User: The target is a DUF35 domain-containing protein from the Asgard archaea, possibly just one domain of it: MRIKGSVCPVCDHSVVPPRVICPKCGVGKTEMDQVTFSNTGTIESFTTSRMPPEGFADTLLLALVRLREGPVVLCSGQGSFSDQIDIGSDVMIEKNKEGLLTFRPS

The starting binder is a nanobody, numbered sequentially along its chain: QVQLQESGGGLVQAGGSLRLSCAASERDLSIRTIGWFRQGPGKEREFAAAIRLLVGIPYYADSVKGRFTISRDNDKNTVYLQMNSLKPDDTAVYYCAARDASRRGYPSDPEAYNYWGQGTQVTVSS

Predicted starting complex, target first:
């Protein structure tokens, strides 16, 4: 699975979801290249939700994951992963049936 | 700092192929883009191709599009320029160039690059 996003040819800034214009370039408007990123990354931060949305398990992890190519994405994970991960852990990213990003330990 | 070494140049007949290599001297992971520029006899230096190392996006000058292919080998810190269907007009010194995070600019802009190799001669006979 590949994650759609954008990268700026001028300043190398990368983002998910895709954007047309680089949000980092100053007064100039730089058109971004549309790309796909790898589905691997490292956890930058995470928290545990004890009141997950309906249809989810009793607990849910929410993590900010930095993809190998630079952008940060918000992912959810099974609460049981909380003793398998820490900040800096390697994870794989998938999409669920609703199109939301989920992670699992590598 | 970063040192770039080109190889693979030489003499080839029109219609032939050559593969240039650009190797970075050490494990310098700050390099974001590697490009190839060329300077033919009596001409100004011009862009040929570039590749963004992390995402693998290639860029080509119109004059080489469809004939040249740029690629990377992340394991060896090496970028390759495969040159097919060579023409006498492709005769030039080919320079490898690299950009780190301190530079901004389009991949086709030589001023966007802060490290340069010494060049390798490619000569295409008719």
């Amino acid at each position: 699975m590949r994650i759609k996003g954008s990268v700026c040819p001028v300043c190398d800034h990368s983002v998910v979801p895709p954007r047309v214009i680089c949000p980092k370039c100053g007064v100039g408007k730089t058109e971004m290249d549309q790309v796909t990123f790898s589905n691997t990354g490292t956890i930058e931060s995470f928290t545990t939700s004890r009141m997950p949305p309906e249809g989810f398990a009793d607990t849910l992890l929410l993590a900010l994951v930095r993809l190998r190519e630079g952008p940060v994405v918000l992912c959810s994970g099974q609460g049981s992963f909380s003793d398998q991960i820490d900040i800096g852990s390697d994870v794989m990213i998938e999409k669920n049936k609703e199109g939301l990003l989920t992670f699992r330990p590598s | 700092q970063v040192q770039l070494q080109e190889s693979g140049g030489g003499l080839v007949q029109a219609g032939g192929s050559l593969r240039l290599s650009c190797a970075a001297s050490e494990r310098d992971l700050s390099i974001r883009t590697i490009g190839w520029f060329r300077q033919g006899p009596g001409k100004e230096r011009e862009f040929a191709a570039a590749i963004r190392l992390l995402v693998g996006i290639p860029y080509y000058a119109d004059s080489v599009k469809g004939r040249f292919t740029i690629s990377r080998d992340n394991d060896k810190n090496t970028v390759y320029l495969q040159m097919n269907s060579l023409k006498p007009d492709d005769t030039a010194v080919y320079y490898c160039a690299a950009r780190d995070a301190s530079r901004r600019g389009y991949p086709s802009d030589p001023e966007a690059y802060n490290y340069w190799g010494q060049g390798t001669q490619v000569t295409v006979s008719s």

Where do they meet?

Expert: Every structure and effect here is a prediction, and none rests on binding measurements. The site takes in the target's loop residues Pro9, Val10 and Cys11, the acidic Asp12, and a neighbouring surface with Val7, Asp33, Val35, Phe37 and Glu69.

The binder's CDR3 lies along that loop through Arg99, Arg104, Gly105, Tyr106 and Pro107. Its Arg52 and Arg99 form salt bridges with target Asp12, which binder Arg32 also touches. From CDR2, Val55 meets the target's Phe37 and Glu69, Ile57 meets Val35, and Tyr59 hydrogen-bonds to Asp33.

User: What happens when the binder's Leu29 goes to Asp?

Expert: Predicted affinity is about the same, so the starting design remains the running best. This CDR1 position makes no lasting contact with the target as either residue, which probably explains why trading a hydrophobic side chain for a charged one matters so little.

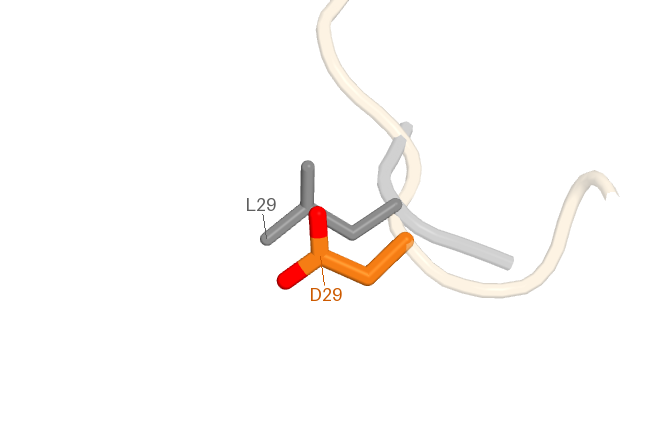
Leu29 to Asp, with no target residue near enough to draw; close-ups show the old side chain in gray, the new one in orange and target residues in blue. Only one of the repeated predictions is pictured each time, with dashes for its possible hydrogen bonds; only those that persist from model to model count as bonds in the text.

User: And Tyr106 to Arg, in CDR3?

Expert: The variant is a poorer predicted binder and is dropped. Arginine rests against target Val10, as tyrosine does, and binder Leu54 gains a contact with target Glu69. The likely drawback is chemical: a charged group is a poor partner for valine's nonpolar surface.

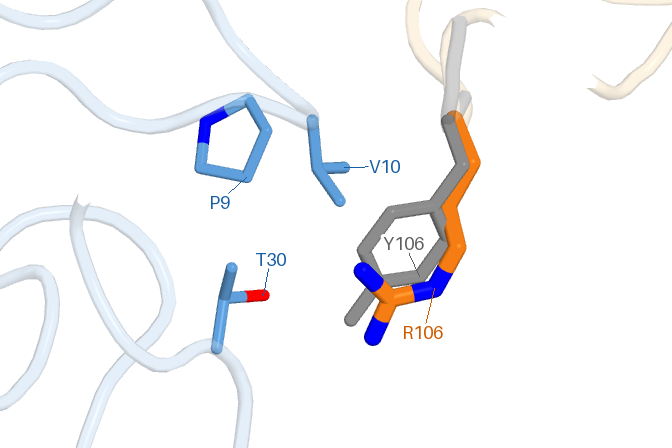
Tyr106 to Arg, with the target's Pro9, Val10 and Thr30.

User: What about Gly105 to Ser?

Expert: The modelled interaction gets weaker, so glycine stays. The backbone of this CDR3 glycine hydrogen-bonds to the backbone of target Val10, whereas the serine variant cannot be placed reliably on the target. Glycine may allow a close approach or a backbone bend that even a small side chain hinders.

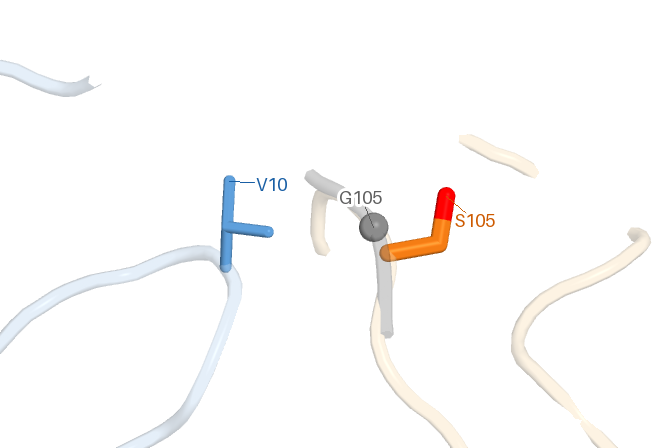
Gly105 to Ser, beside target Val10.

User: How does Tyr106 to Met fare?

Expert: Predicted affinity hardly moves, and tyrosine is kept. Methionine holds the contact with target Val10 and also reaches Pro9. Set beside the arginine variant, this suggests that the position suits an uncharged, largely nonpolar side chain, which need not be aromatic.

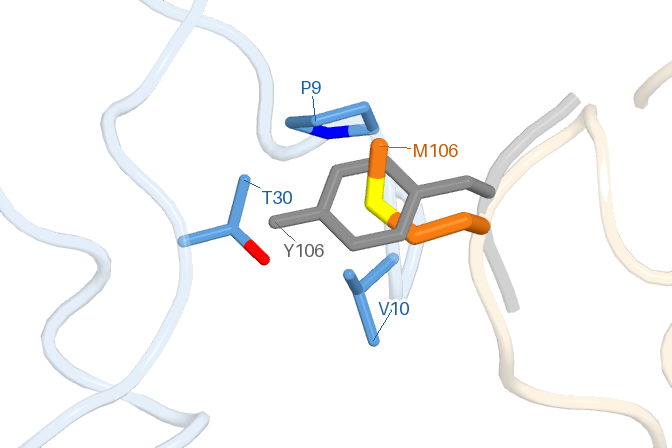
Tyr106 to Met, near the target's Pro9, Val10 and Thr30.

User: What does Gly105 to Gln do?

Expert: Predicted affinity falls, and the edit is set aside. The backbone hydrogen bond to target Val10 disappears, and glutamine only grazes Pro9 and Val10. Elsewhere, binder Arg32 gains a salt bridge with target Asp12 and binder Leu54 meets target Glu69, apparently without making up for the looser fit at the loop.

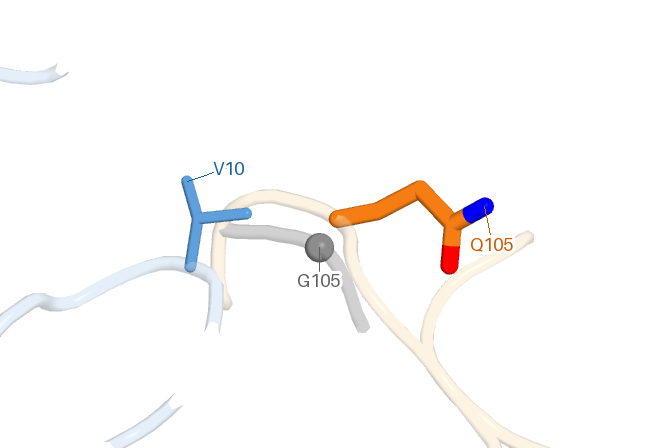
Gly105 to Gln, shown with target Val10.

User: What about Ile57 to Val, in CDR2?

Expert: This is a better predicted binder, and it becomes the running best. Isoleucine sits against target Val35, while valine, one carbon smaller, only brushes Val35 and Asp33. Such light contacts do not readily explain the gain.

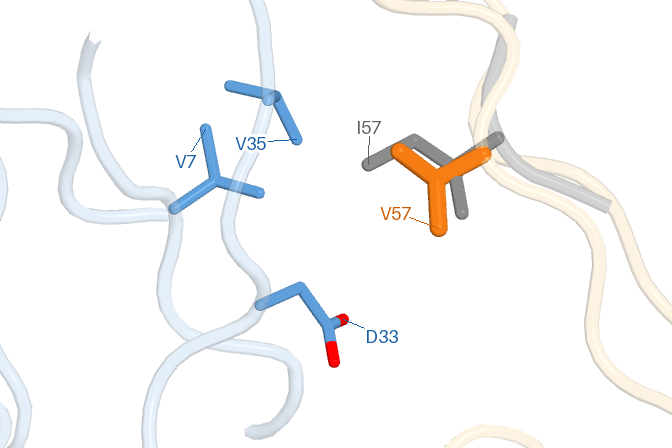
Ile57 to Val, with the target's Val7, Asp33 and Val35.

User: And from there, Val57 to Tyr?

Expert: Predicted affinity rises, so Tyr57 is carried into the running best. Where valine skims the target's Asp33 and Val35, tyrosine lies firmly against both. Its broad ring plausibly covers this part-polar, part-nonpolar stretch of strand more fully.

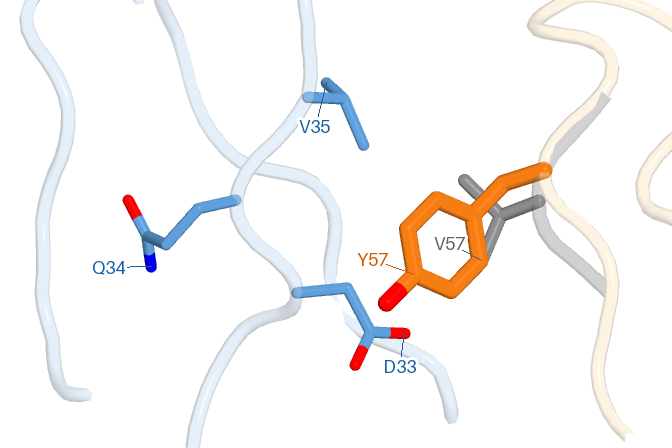
Val57 to Tyr, alongside the target's Asp33, Gln34 and Val35.

User: What comes of pairing Leu29 to Asp with Tyr106 to Trp?

Expert: The modelled interaction is about as strong as before, and neither edit is kept. Position 29 still stays clear of the target. In the running best, Tyr106 touches the target's Pro9 and Val10, and the larger tryptophan extends to Thr30 as well. That extra reach brings no evident benefit in this pairing.

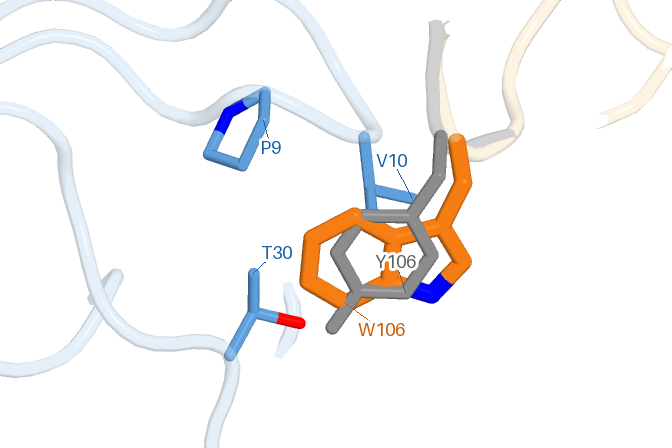
Tyr106 to Trp, one edit of the pair, with the target's Pro9, Val10 and Thr30.

User: How about the binder's Ile34 to Thr?

Expert: Predicted affinity is essentially unchanged, and isoleucine stays. Neither side chain at this CDR1 position engages the target consistently. Threonine keeps isoleucine's branched shape while adding a hydroxyl, a change the interface seems not to register.

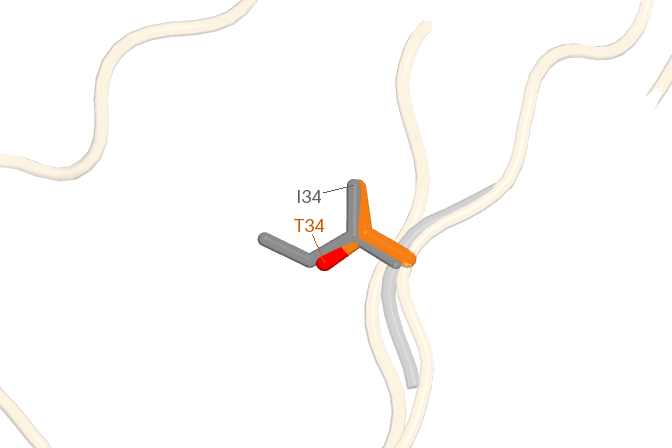
Ile34 to Thr, with no target residue close enough to be shown.

User: What if Arg32 to Lys accompanies Tyr106 to Trp?

Expert: The variant is neither a better nor a poorer predicted binder, so the running best stands. In CDR1, lysine preserves both arginine's positive charge and its contact with target Asp12. Tryptophan again adds target Thr30 to the contacts with Pro9 and Val10. The pair is tolerated, though the separate effects are unknown.

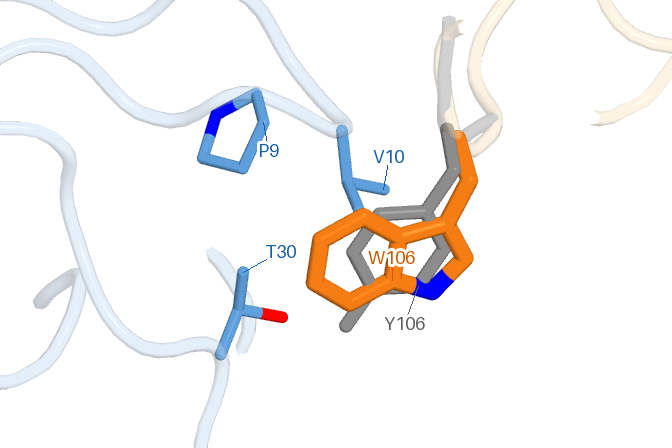
Tyr106 to Trp from this pair, beside the target's Pro9, Val10 and Thr30.

User: What about Arg99 to Gly together with Pro107 to Leu?

Expert: Predicted affinity falls sharply, and both edits are discarded. In the running best, Arg99 forms a salt bridge with target Asp12 and a hydrogen bond to the backbone of target Pro9, while Pro107 nestles against Pro9. The variant has no dependable modelled position on the target. Glycine cannot replace arginine's side-chain bonds, and leucine lacks proline's rigidity, so either edit could be responsible.

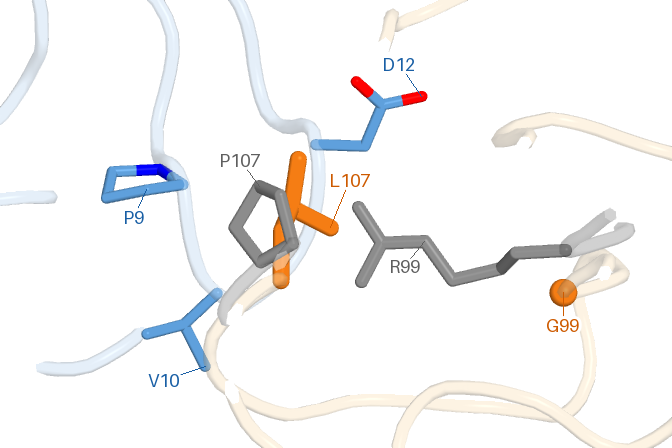
Arg99 to Gly and Pro107 to Leu, with the target's Pro9, Val10 and Asp12.

User: And Arg99 to His with Pro107 to Phe?

Expert: This is a far poorer predicted binder, and it is not kept. Again, how the nanobody sits on the target becomes uncertain. Histidine is shorter than arginine and mostly neutral, making it an unlikely substitute opposite target Asp12, and phenylalanine may be too bulky beside target Pro9. The two effects cannot be separated.

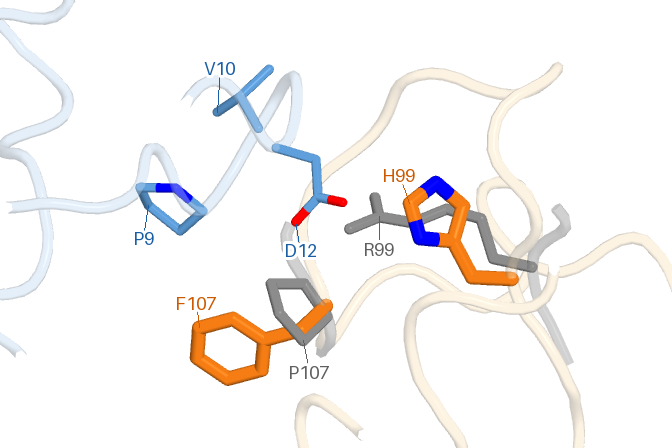
Arg99 to His and Pro107 to Phe, near the target's Pro9, Val10 and Asp12.

User: What happens with the binder's Thr33 to Val plus Tyr106 to Trp?

Expert: The modelled interaction gets stronger, and both edits enter the running best. In CDR1, valine replaces threonine's hydroxyl with a methyl group, and either residue only grazes target Asp12. Tryptophan covers the target's Pro9, Val10 and now Thr30, while binder Arg52 loses its hydrogen bond to the backbone of target Cys8.

The earlier pairs containing Trp106 make little difference, which hints that binder Val33 contributes, alone or in combination. Neither edit is tested singly, however, and the contacts leave the gain unexplained.

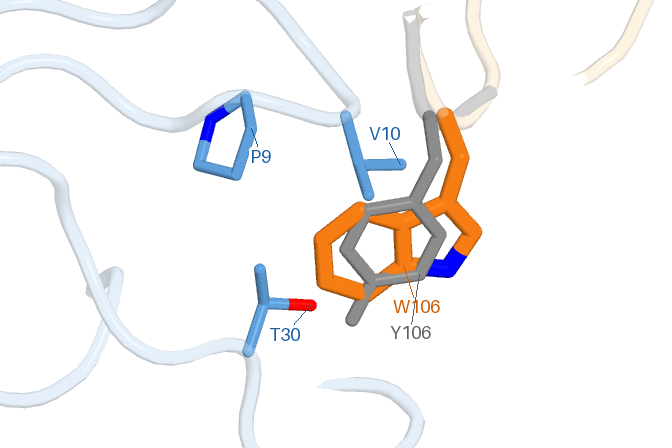
Tyr106 to Trp, the CDR3 edit of this pair, with the target's Pro9, Val10 and Thr30.

User: How do Tyr57 to Phe and Gly105 to Asn fare together?

Expert: Predicted affinity is lower, so neither is adopted. Phenylalanine retains the contacts with the target's Asp33 and Val35, and asparagine retains the backbone hydrogen bond to Val10. Binder Arg52 loses some contact with target Asp12, although it and Arg99 gain hydrogen bonds to the backbones of target Pro9 and Val10, respectively. The serine and glutamine variants make position 105 the likelier culprit, perhaps through backbone strain, but losing tyrosine's hydroxyl could also matter.

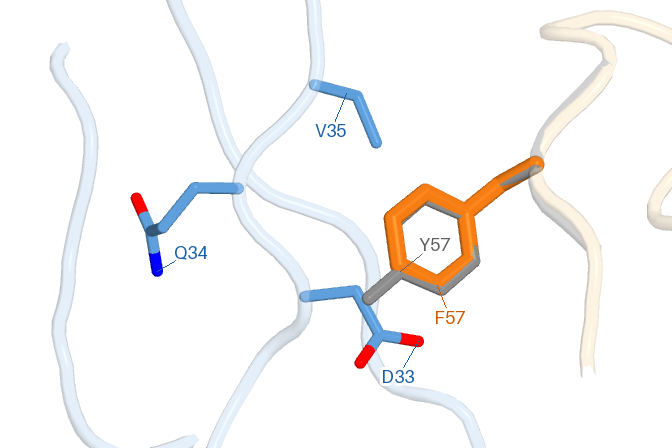
Tyr57 to Phe, one of the two edits, with the target's Asp33, Gln34 and Val35.

User: What about Tyr59 to Asn with Pro107 to Phe?

Expert: The modelled interaction gets much weaker, and the running best is unchanged. Tyr59, in CDR2, hydrogen-bonds to target Asp33 and leans on both Asp33 and Pro9, with Pro107 also touching Pro9. No trustworthy arrangement emerges for the variant. Asparagine probably lacks tyrosine's reach, but every variant that replaces Pro107 suffers heavily, so the loss cannot be pinned on position 59.

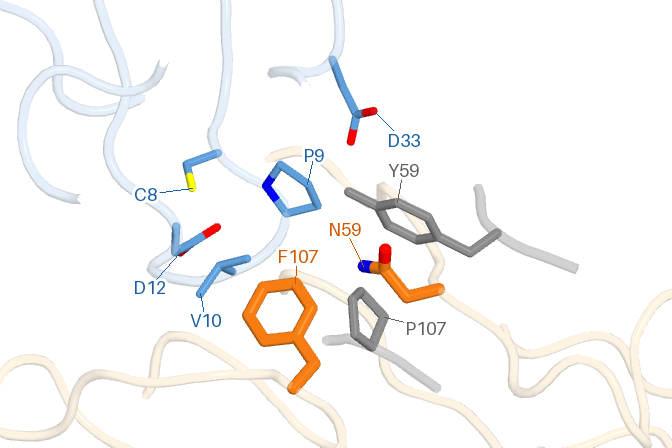
Tyr59 to Asn and Pro107 to Phe, with the target's Cys8, Pro9, Val10, Asp12 and Asp33.

User: And Tyr57 to Leu?

Expert: Predicted affinity holds about level, and tyrosine stays. Leucine keeps the contact with target Asp33 but misses Val35, which binder Val55 also stops touching. Meanwhile, binder Arg52 gains a hydrogen bond to the backbone of target Pro9, and the backbone of binder Leu54 gains one to target Arg68. These may compensate, and a ring at position 57 appears dispensable.

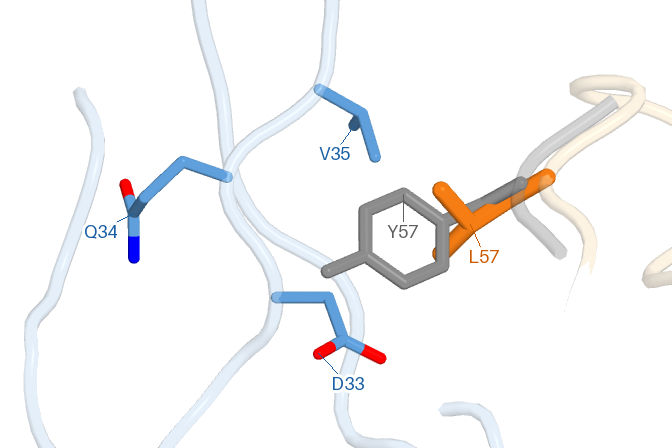
Tyr57 to Leu, next to the target's Asp33, Gln34 and Val35.

User: What does Val55 to Thr do?

Expert: It gives a poorer predicted binder, so valine is retained. This CDR2 valine sits against the target's Val35, Phe37 and Glu69, and threonine keeps Phe37 and Glu69 but loses Val35. Since the two side chains are similar in shape, the likely cost is putting a hydroxyl on a largely hydrophobic patch.

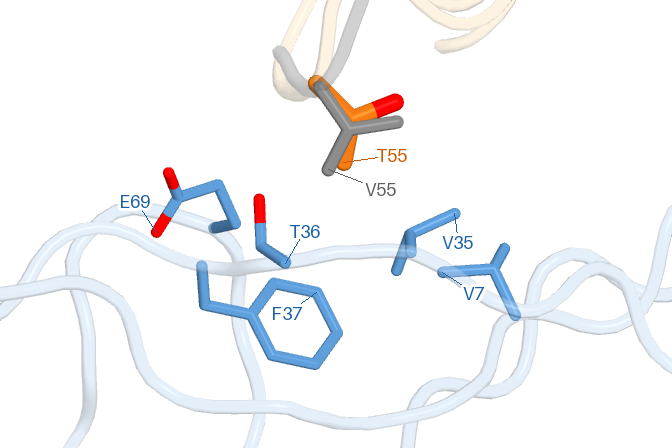
Val55 to Thr, among the target's Val7, Val35, Thr36, Phe37 and Glu69.

User: Which design is best overall?

Expert: The one carrying Thr33 to Val, Ile57 to Tyr (by way of valine) and Tyr106 to Trp. Its predicted affinity is far higher than the starting design's, and its interface is modelled with confidence: QVQLQESGGGLVQAGGSLRLSCAASERDLSIRVIGWFRQGPGKEREFAAAIRLLVGYPYYADSVKGRFTISRDNDKNTVYLQMNSLKPDDTAVYYCAARDASRRGWPSDPEAYNYWGQGTQVTVSS

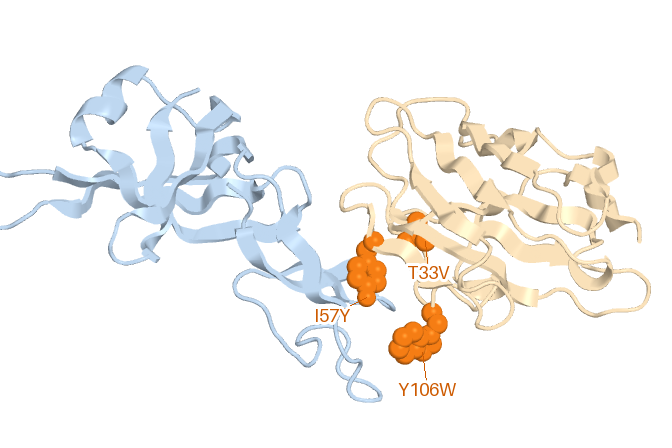
The whole final complex, with the target in pale blue, the binder in pale orange and side chains that differ from the start as orange spheres.

User: So what does this target want from a binder?

Expert: The predictions favor positive charge around target Asp12, where binder Arg32, Arg52 and Arg99 all form salt bridges in the final design. Along the target's Pro9 and Val10, they favor glycine at binder position 105 for a close backbone pairing, and a sizeable uncharged side chain at 106, whether tryptophan, tyrosine or methionine.

On the neighbouring surface, they favor a nonpolar valine at binder position 55, against target Val35 and Phe37, and a side chain at 57 that reaches target Asp33, such as tyrosine or leucine. Binder Val33 accompanies a gain of uncertain origin, while positions 29 and 34 tolerate the changes tried.

They disfavor a side chain at 105, arginine at 106 and a hydroxyl at 55. The largest predicted losses come from replacing Pro107 together with Arg99 or Tyr59, so all three are best preserved, even though their individual shares remain unknown.